Designing a minibinder against very short patch repair protein

The site on very short patch repair protein, a bacterial DNA repair endonuclease, posed a problem of mixed chemistry. Exposed aromatic and aliphatic side chains lay among polar loops and charged groups, so a binder had to cover the greasy surface without leaving buried polar atoms unpaired. Every structure and binding effect described here came from computation rather than measurement.

Target sequence: MSRIQSKNTTPEKTVRSLLHQMGYRFRLHRKKLSGKPDIILPKYKSVVFVHGCFWHRHKNCKDATTPKSNTAFWKKKFKLNVERDKKNQKELHRQGWKLIIIWQCEIIDLQRLALKLKRKLII

Starting binder, 72 residues: SEPSVEEVVSEILEELAPYEPPEIVDKFTARLEEKVGIGVEDPRFEEFMDEFIRQLNELRFRRYLEEFLERQ

In silico complex, binder last:
């Protein structure tokens, strides 16, 4: 196994583990939800997306650089990704879901992440 | 037989990642084309780029976690 294939920790698994440690119940899949959220917490009518900063264009983030070559390709690709995210978020809001976006860069500070989750997960 | 997307990306990332150069995405794109002939217009380009971003983020996350544990 290469060192790149580590299965010990992913951003999604880290958020899931933190939620479990905090005592939240959640599900990992629900077929009919727009955007296929990474985590669903029905008690709180909330869904969690764990967004990679590069593809989802986290503003003012060092991990969300804009390539300087092939700029027309990247502009089109990023626009499509952002538009898809907006469409999915609007549909989920229409269905009454609260959305919690966790950027991958936020996961390095678990104490701050826990506070964010506690603040957002209210009945 | 032929190396997987994961293996190609891993090799390129190991070449780039020790110092995370400026414009690492542009450098990956150039190296991918050199090694396997896949440019941005190739239908497989996004598959390789998705894997590269995944591995890069995992490496960054692992580095941050190691630094956090060292401070404990």
């Amino acid at each position: 196994m290469s060192r790149i294939q580590s299965k010990n920790t992913t951003p999604e698994k880290t958020v899931r583990s933190l939620l479990h440690q905090m005592g939240y119940r959640f599900r990992l899949h629900r077929k009919k939800l727009s955007g296929k959220p990474d985590i669903i917490l029905p008690k709180y009518k909330s869904v969690v997306f764990v967004h990679g900063c590069f593809w989802h264009r986290h503003k003012n983030c060092k991990d969300a650089t804009t390539p300087k070559s092939n700029t027309a390709f990247w502009k089109k690709k990023f626009k499509l990704n952002v538009e898809r995210d907006k469409k999915n978020q609007k549909e989920l809001h229409r269905q009454g879901w609260k959305l919690i976006i966790i950027w991958q860069c936020e996961i390095i500070d678990l104490q701050r992440l826990a506070l964010k989750l506690k603040r957002k997960l209210i009945i | 037989s032929e190396p997987s997307v994961e293996e190609v990306v891993s090799e390129i990332l190991e070449e780039l990642a020790p110092y995370e150069p400026p414009e690492i995405v542009d450098k990956f794109t150039a190296r991918l084309e050199e090694k396997v002939g896949i440019g941005v217009e190739d239908p497989r380009f996004e598959e390789f780029m998705d894997e590269f971003i995944r591995q890069l983020n995992e490496l960054r996350f692992r580095r941050y976690l190691e630094e956090f544990l060292e401070r404990q």

In the starting model, binder helix 2 lay against the target loop around Lys68, while helix 3 ran across the target's Phe54, Trp55, Phe73 and Trp74 toward Ile108. All mutations were in the binder, and each variant was built on the best design so far.

1. In terms of predicted binding, Tyr64→Trp made the binder inferior to the starting design. The helix 3 tyrosine had hydrogen-bonded to target Lys62 and rested on Ile108, whereas the indole kept only Ile108. The pose shifted, parting binder Glu23 from target Lys68 and binder Phe61 from target Ile107. Together these losses plausibly explained the result.

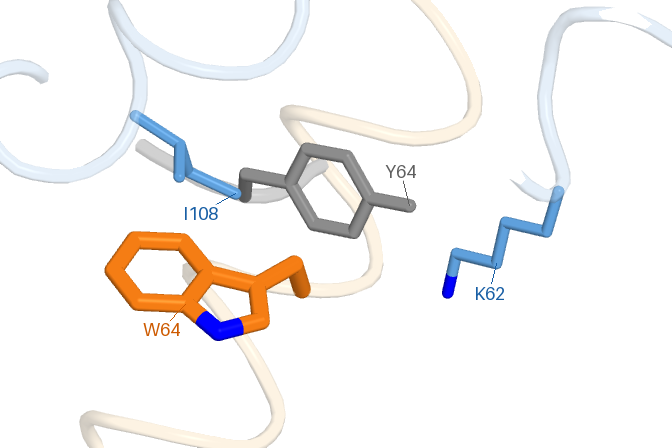
Tyr64→Trp beside target Lys62 and Ile108, with the old side chain gray, the new one orange and target residues blue. Here and below, any dashes link polar atoms that lie close in one sampled model; the text goes by what most predictions agree on, which may be fewer bonds.

2. Leu13→Phe probably left the binder holding the target less tightly, according to the model. Neither side chain at this helix 1 position made steady target contact. The larger ring may have acted through the binder's own packing, since the pose moved and binder Glu23 lost its salt bridge to target Lys68.

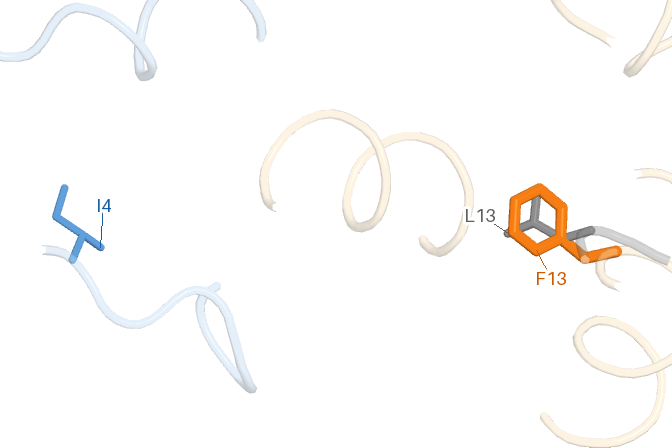
Leu13→Phe, shown with target Ile4.

3. For the variant with Glu6→Arg, Glu23→Lys and Glu58→Asp, the prediction was binding about on par with the starting design, which was retained. Binder position 6 stayed out of contact, Lys23 gave up the salt bridge to target Lys68, and Asp58 grazed target Pro11 and Gln104. Either that bridge mattered little, or gains in the shifted pose, including a hydrogen bond from binder Thr29 to target Asn70, compensated.

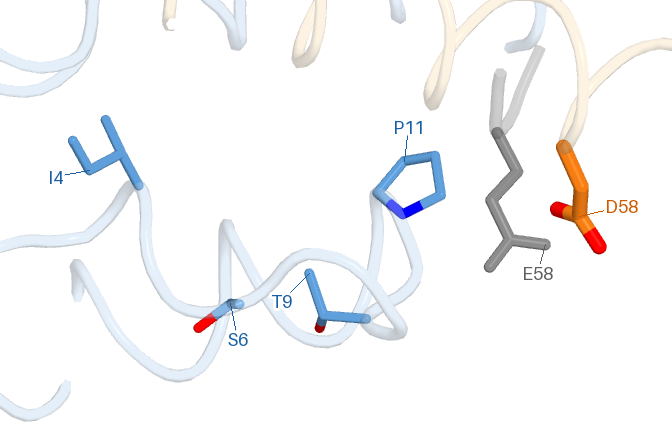
Glu58→Asp with target Ile4, Ser6, Thr9 and Pro11.

4. As a partner for the target, the Glu46→Arg variant was predicted to be inferior. The helix 3 glutamate had formed a salt bridge with target Lys77; arginine lay against target Trp55 instead, and the pose shifted. Reversing a charge that had complemented the lysine was the likely cost.

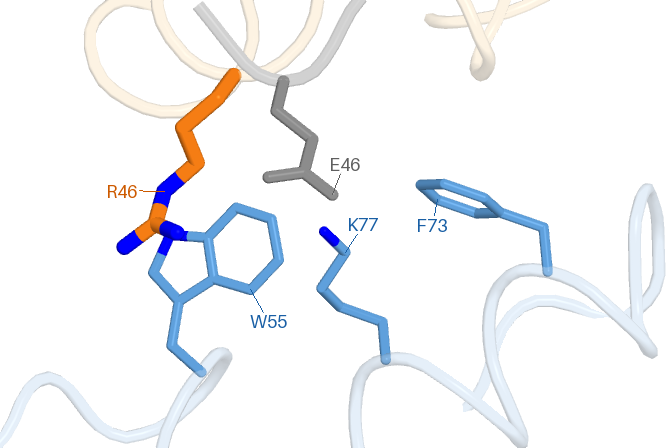
Glu46→Arg with target Trp55, Phe73 and Lys77.

5. Together, Val25→Pro, Tyr64→Arg and Phe68→Lys were expected to leave the binder gripping more tightly. Binder Arg64 paired with target Asp63 and lay along Lys62, Cys105 and Ile108, despite the like charge of Lys62. Binder Lys68 contacted target Ile108 and hydrogen-bonded to its backbone, where phenylalanine had found no steady partner. In helix 2, Pro25 kept target Phe54 and Pro67 but released Trp74, and in the shifted pose binder Asp26 and Thr29 gained hydrogen bonds to target Ser69 and Asn70. The new polar pairings may have helped, but no mutation could be credited alone. All three were carried forward.

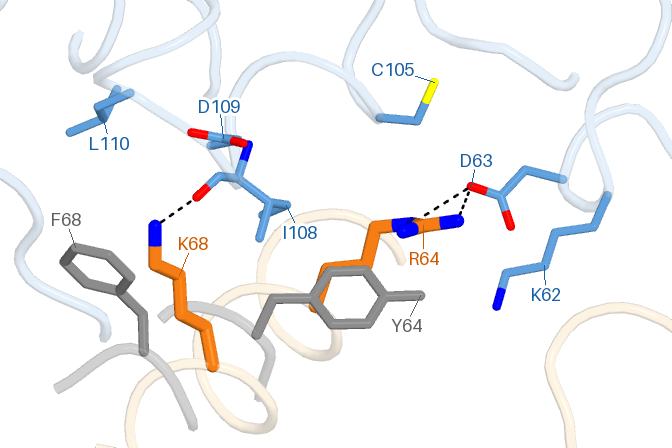
Tyr64→Arg and Phe68→Lys with target Lys62, Asp63, Cys105 and Ile108.

6. For Ile53→Glu, the computed outcome was looser binding than the best design so far. This helix 3 isoleucine had sat against target Trp55 and Trp74, and glutamate kept only Trp55. A carboxylate is costly to strip of water, and these rings presumably offered little in return.

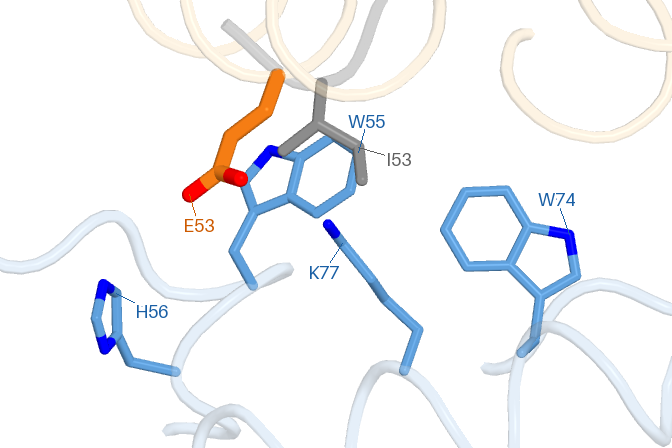
Ile53→Glu with target Trp55, His56, Trp74 and Lys77.

7. In modelled binding, Val40→Gly made the binder far inferior, and the variant could not be placed reliably on the target. The valine had only brushed target Asn70 and Phe73, too little to explain the loss. Glycine may have loosened the loop leading into helix 3.

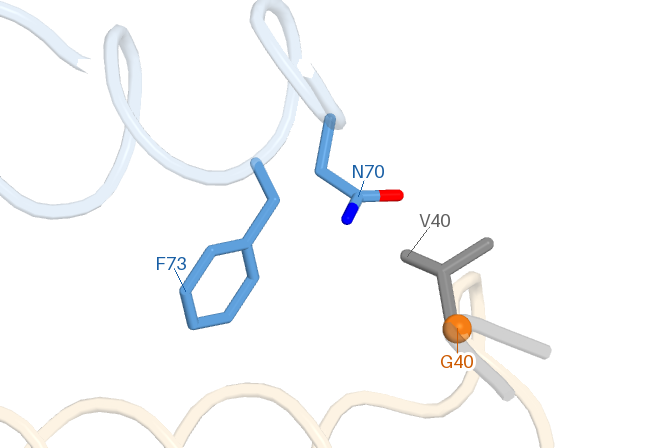
Val40→Gly laid onto the earlier design's pose, with target Asn70 and Phe73.

8. Leu56→Val, Arg60→His and Arg64→Gln, all in helix 3, were predicted to leave the binder less tightly bound. Binder Val56 scarcely reached target Phe54, and His60 lost both that ring and the hydrogen bond to the target's Asp63 backbone. Binder Gln64 kept only target Ile108, forfeiting the salt bridge. Each side chain had become shorter, so lost reach was a plausible shared cause.

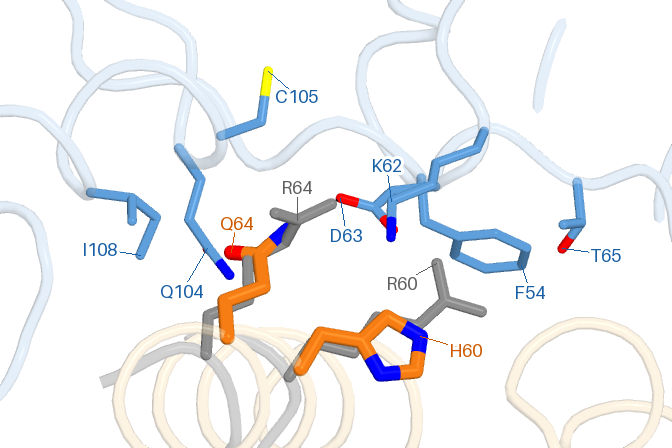
Arg64→Gln and Arg60→His with target Phe54, Lys62, Asp63, Gln104 and Ile108.

9. The variant with Phe45→Leu, Glu46→Asp and Arg62→Asn came out far looser in the prediction, with no dependable placement. Previously, binder Phe45 had met target Phe73, Glu46 had paired with target Lys77, and Arg62 had skimmed target Ser6 and Asn8. Trimming the first two may have undermined the start of helix 3, though the effects were inseparable.

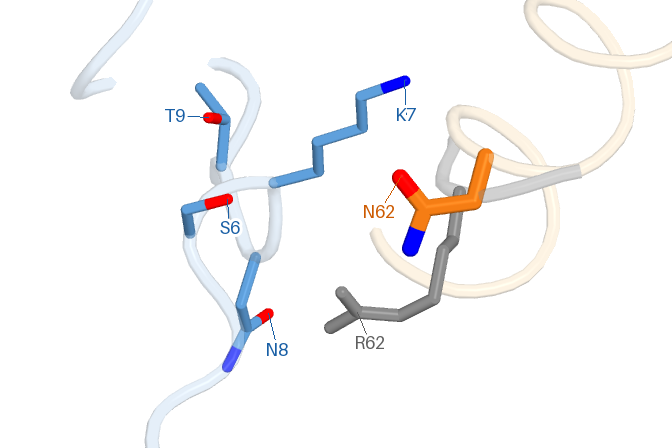
Arg62→Asn with target Ser6, Lys7, Asn8 and Thr9.

10. For predicted affinity, Asn57→Leu made the binder far inferior to the best design so far. The helix 3 asparagine had lightly touched target Gly52 and Gln104, and leucine was similarly marginal against Phe54 and Gln104. These contacts explained little, although elsewhere binder Pro25, Thr29 and Phe52 lost target Phe54, Asn70 and Trp74, respectively.

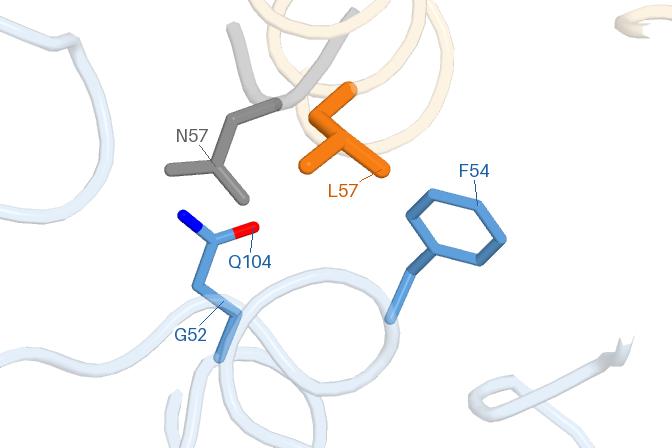
Asn57→Leu with target Gly52, Phe54 and Gln104.

11. Phe61→Ile left the modelled binder attached much less tightly. The helix 3 ring had spanned target Thr10, Pro11 and Ile107, while isoleucine reached only Ile107 and Ile108, and the pose shifted. Hydrophobicity alone apparently could not replace the breadth of an aromatic ring.

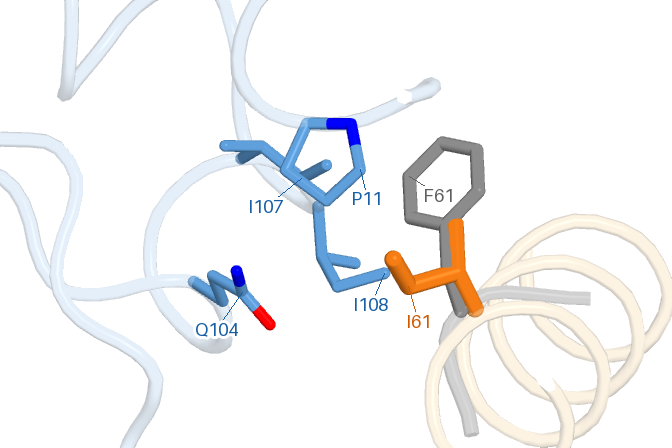
Phe61→Ile, with the old binder laid onto the new pose, beside target Pro11, Gln104, Ile107 and Ile108.

12. For Asp26→Pro, Asp50→Glu and Ile53→Met, the computed outcome was far looser binding, and no trustworthy complex emerged. Binder Asp26 had hydrogen-bonded to the target's Lys68 and Ser69, Asp50 had paired with target Lys77, and Ile53 had covered target Trp55 and Trp74. Proline cannot reproduce the aspartate's bonds and may have distorted helix 2, but it was not tested alone.

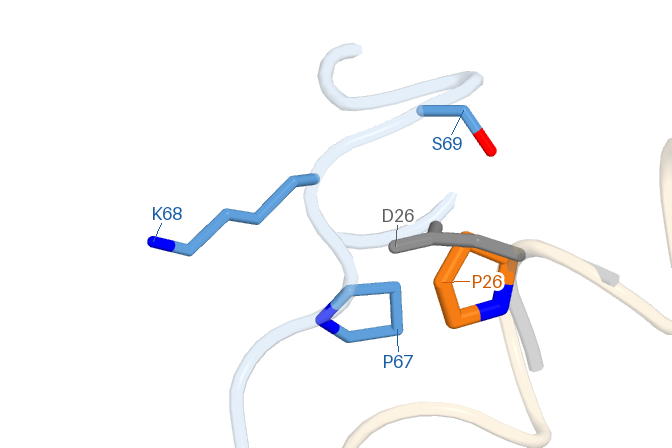
Asp26→Pro with target Pro67, Lys68 and Ser69.

13. In terms of predicted binding, Arg60→Tyr made the binder superior to the best design so far. The helix 3 arginine had leaned on target Phe54 and hydrogen-bonded to the Asp63 backbone. Tyrosine lay against both residues and hydrogen-bonded to target Thr65. A rigid ring with a polar tip seemed well suited to this border between aromatic surface and polar loop. The mutation was carried forward.

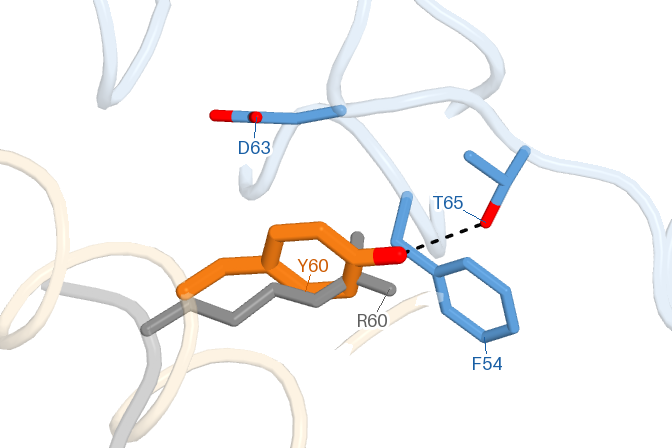
Arg60→Tyr with target Phe54, Asp63 and Thr65.

14. Ile53→Val probably loosened the binder's hold, judging by the model. Valine still met target Trp55 and Trp74 but no longer reached Lys77, and binder Phe61 lost target Gln104. Taken with the glutamate variant, this suggested that the position needed sufficient bulk as well as nonpolar character.

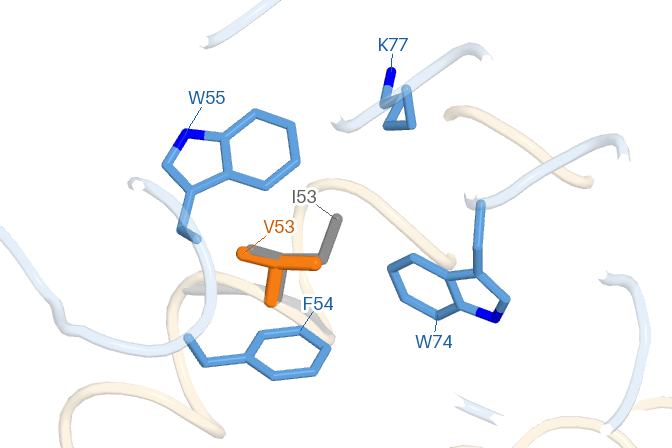
Ile53→Val with target Phe54, Trp55, Trp74 and Lys77.

15. The variant with Pro25→Met, Asp26→Asn and Tyr60→Trp was computed to bind far more loosely. Binder Met25 added contact with target Phe54, while Asn26 kept its bond to the target's Lys68 backbone but engaged Ser69 less fully. Binder Trp60 hydrogen-bonded to target Asp63 instead of Thr65. Altered polar pairing may have outweighed the added packing, though no single cause was isolated.

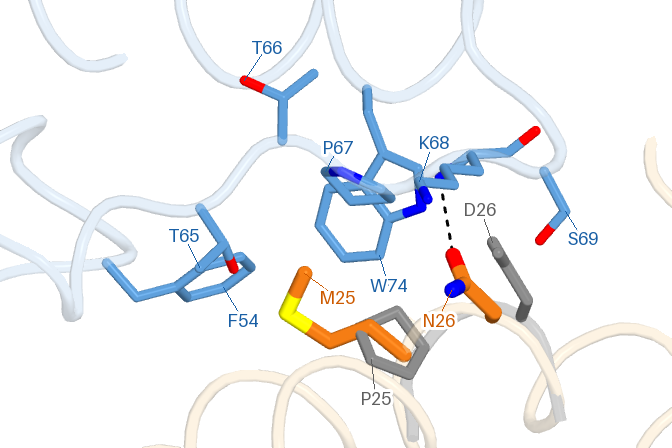
Asp26→Asn and Pro25→Met with target Phe54, Pro67, Lys68 and Ser69.

16. As a partner for the target, the Asp42→Ser variant was predicted to be far inferior. Neither loop residue contacted the target steadily, yet binder Asp50 lost its salt bridge to target Lys77, and Ile53 left target Trp74 and Lys77. The effect was presumably indirect, perhaps through how the loop positioned helix 3.

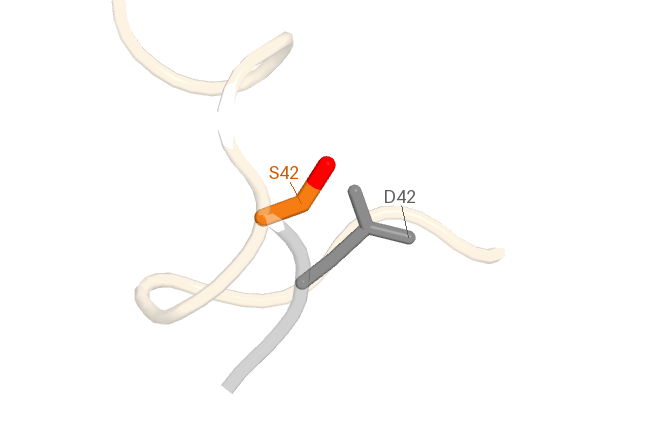
Asp42→Ser, with no target residue near enough to be drawn.

17. Pro22→Ser was expected to leave the binder less firmly bound. Both residues touched target Thr65, so the local contact gave no explanation. Proline may have steadied the start of helix 2; without it, binder Asp50 and Ile53 again came away from target Lys77.

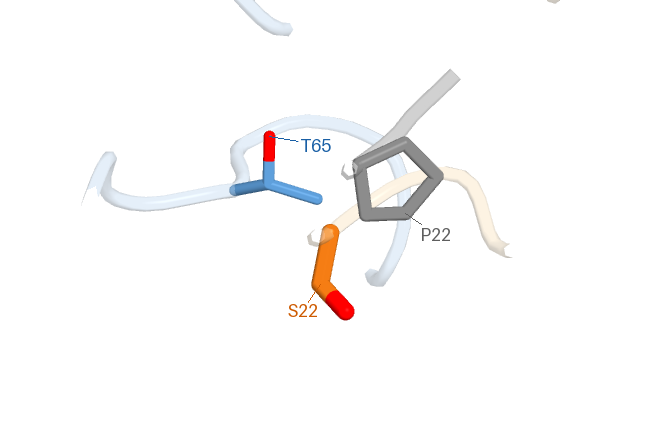
Pro22→Ser with target Thr65.

18. For Tyr60→Phe, Arg64→Glu and Glu67→Phe, the prediction was a far looser complex. Binder Phe60 lost target Phe54 and the hydrogen bond to Thr65. Binder Glu64 paired with target Lys62 but faced the like charge of Asp63, while binder Phe67 abandoned the glutamate's salt bridge to Lys62. Collectively, they appeared to spoil the polar match with this target loop.

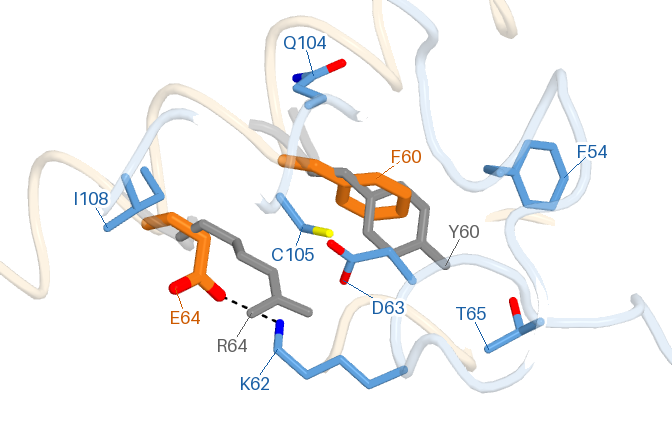
Arg64→Glu and Tyr60→Phe with target Phe54, Lys62, Asp63 and Thr65.

19. In modelled affinity, Phe52→Arg, Glu67→Lys and Lys68→Ser made the binder far inferior to the best design so far. Binder Arg52 lost the contact with target Trp74, Lys67 could not pair with target Lys62, and Ser68 only grazed target Ile108, without the backbone hydrogen bond. Any of these losses along helix 3 could have contributed.

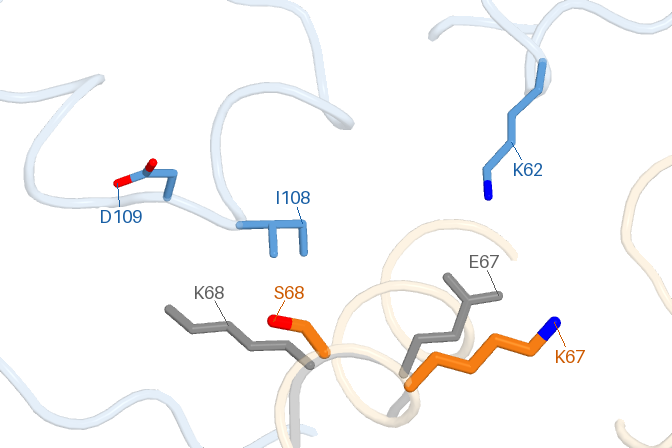
Lys68→Ser and Glu67→Lys with target Lys62, Ile108 and Asp109.

The best design overall was variant 13, carrying Val25→Pro, Arg60→Tyr, Tyr64→Arg and Phe68→Lys. It was predicted to bind far better than the starting design, and its interface was modelled with confidence.

Final sequence: SEPSVEEVVSEILEELAPYEPPEIPDKFTARLEEKVGIGVEDPRFEEFMDEFIRQLNELYFRRRLEEKLERQ

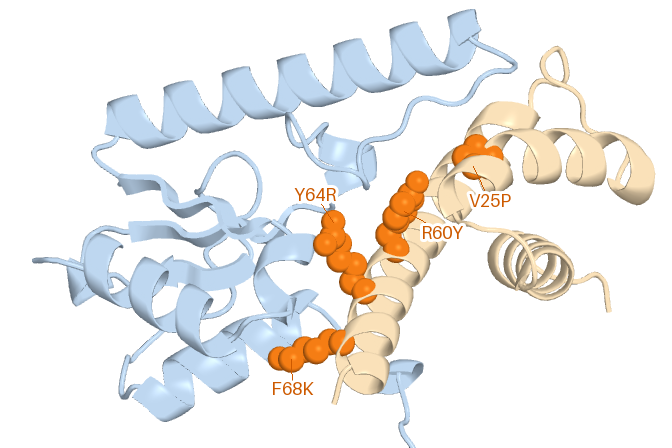
The final complex, with the target pale blue, the binder pale orange and side chains that differ from the start as orange spheres.

The predictions favored a nonpolar face on binder helix 3, with Phe45, Met49, Phe52, Ile53 and Leu56 covering the target's aromatic cluster. Single mutations supported a full-sized aliphatic residue at binder position 53, tyrosine at 60 between target Phe54 and Thr65, and an aromatic ring at 61 spanning target Pro11 and Ile107.

Around that face, they favored complementary polar groups: acids at binder positions 46 and 50 for target Lys77, aspartate at 26 and threonine at 29 for the target's Lys68 to Asn70 loop, arginine at 64 for target Asp63, glutamate at 67 for target Lys62, and lysine at 68 for the target's Ile108 backbone. Except at position 46, these preferences rested on modelled contacts or grouped mutations. The predictions disfavored placing a carboxylate at 53, reversing paired charges and shortening interface side chains. They also favored keeping binder Leu13, Pro22, Val40, Asp42 and Asn57, where sparse target contact had not meant freedom to mutate.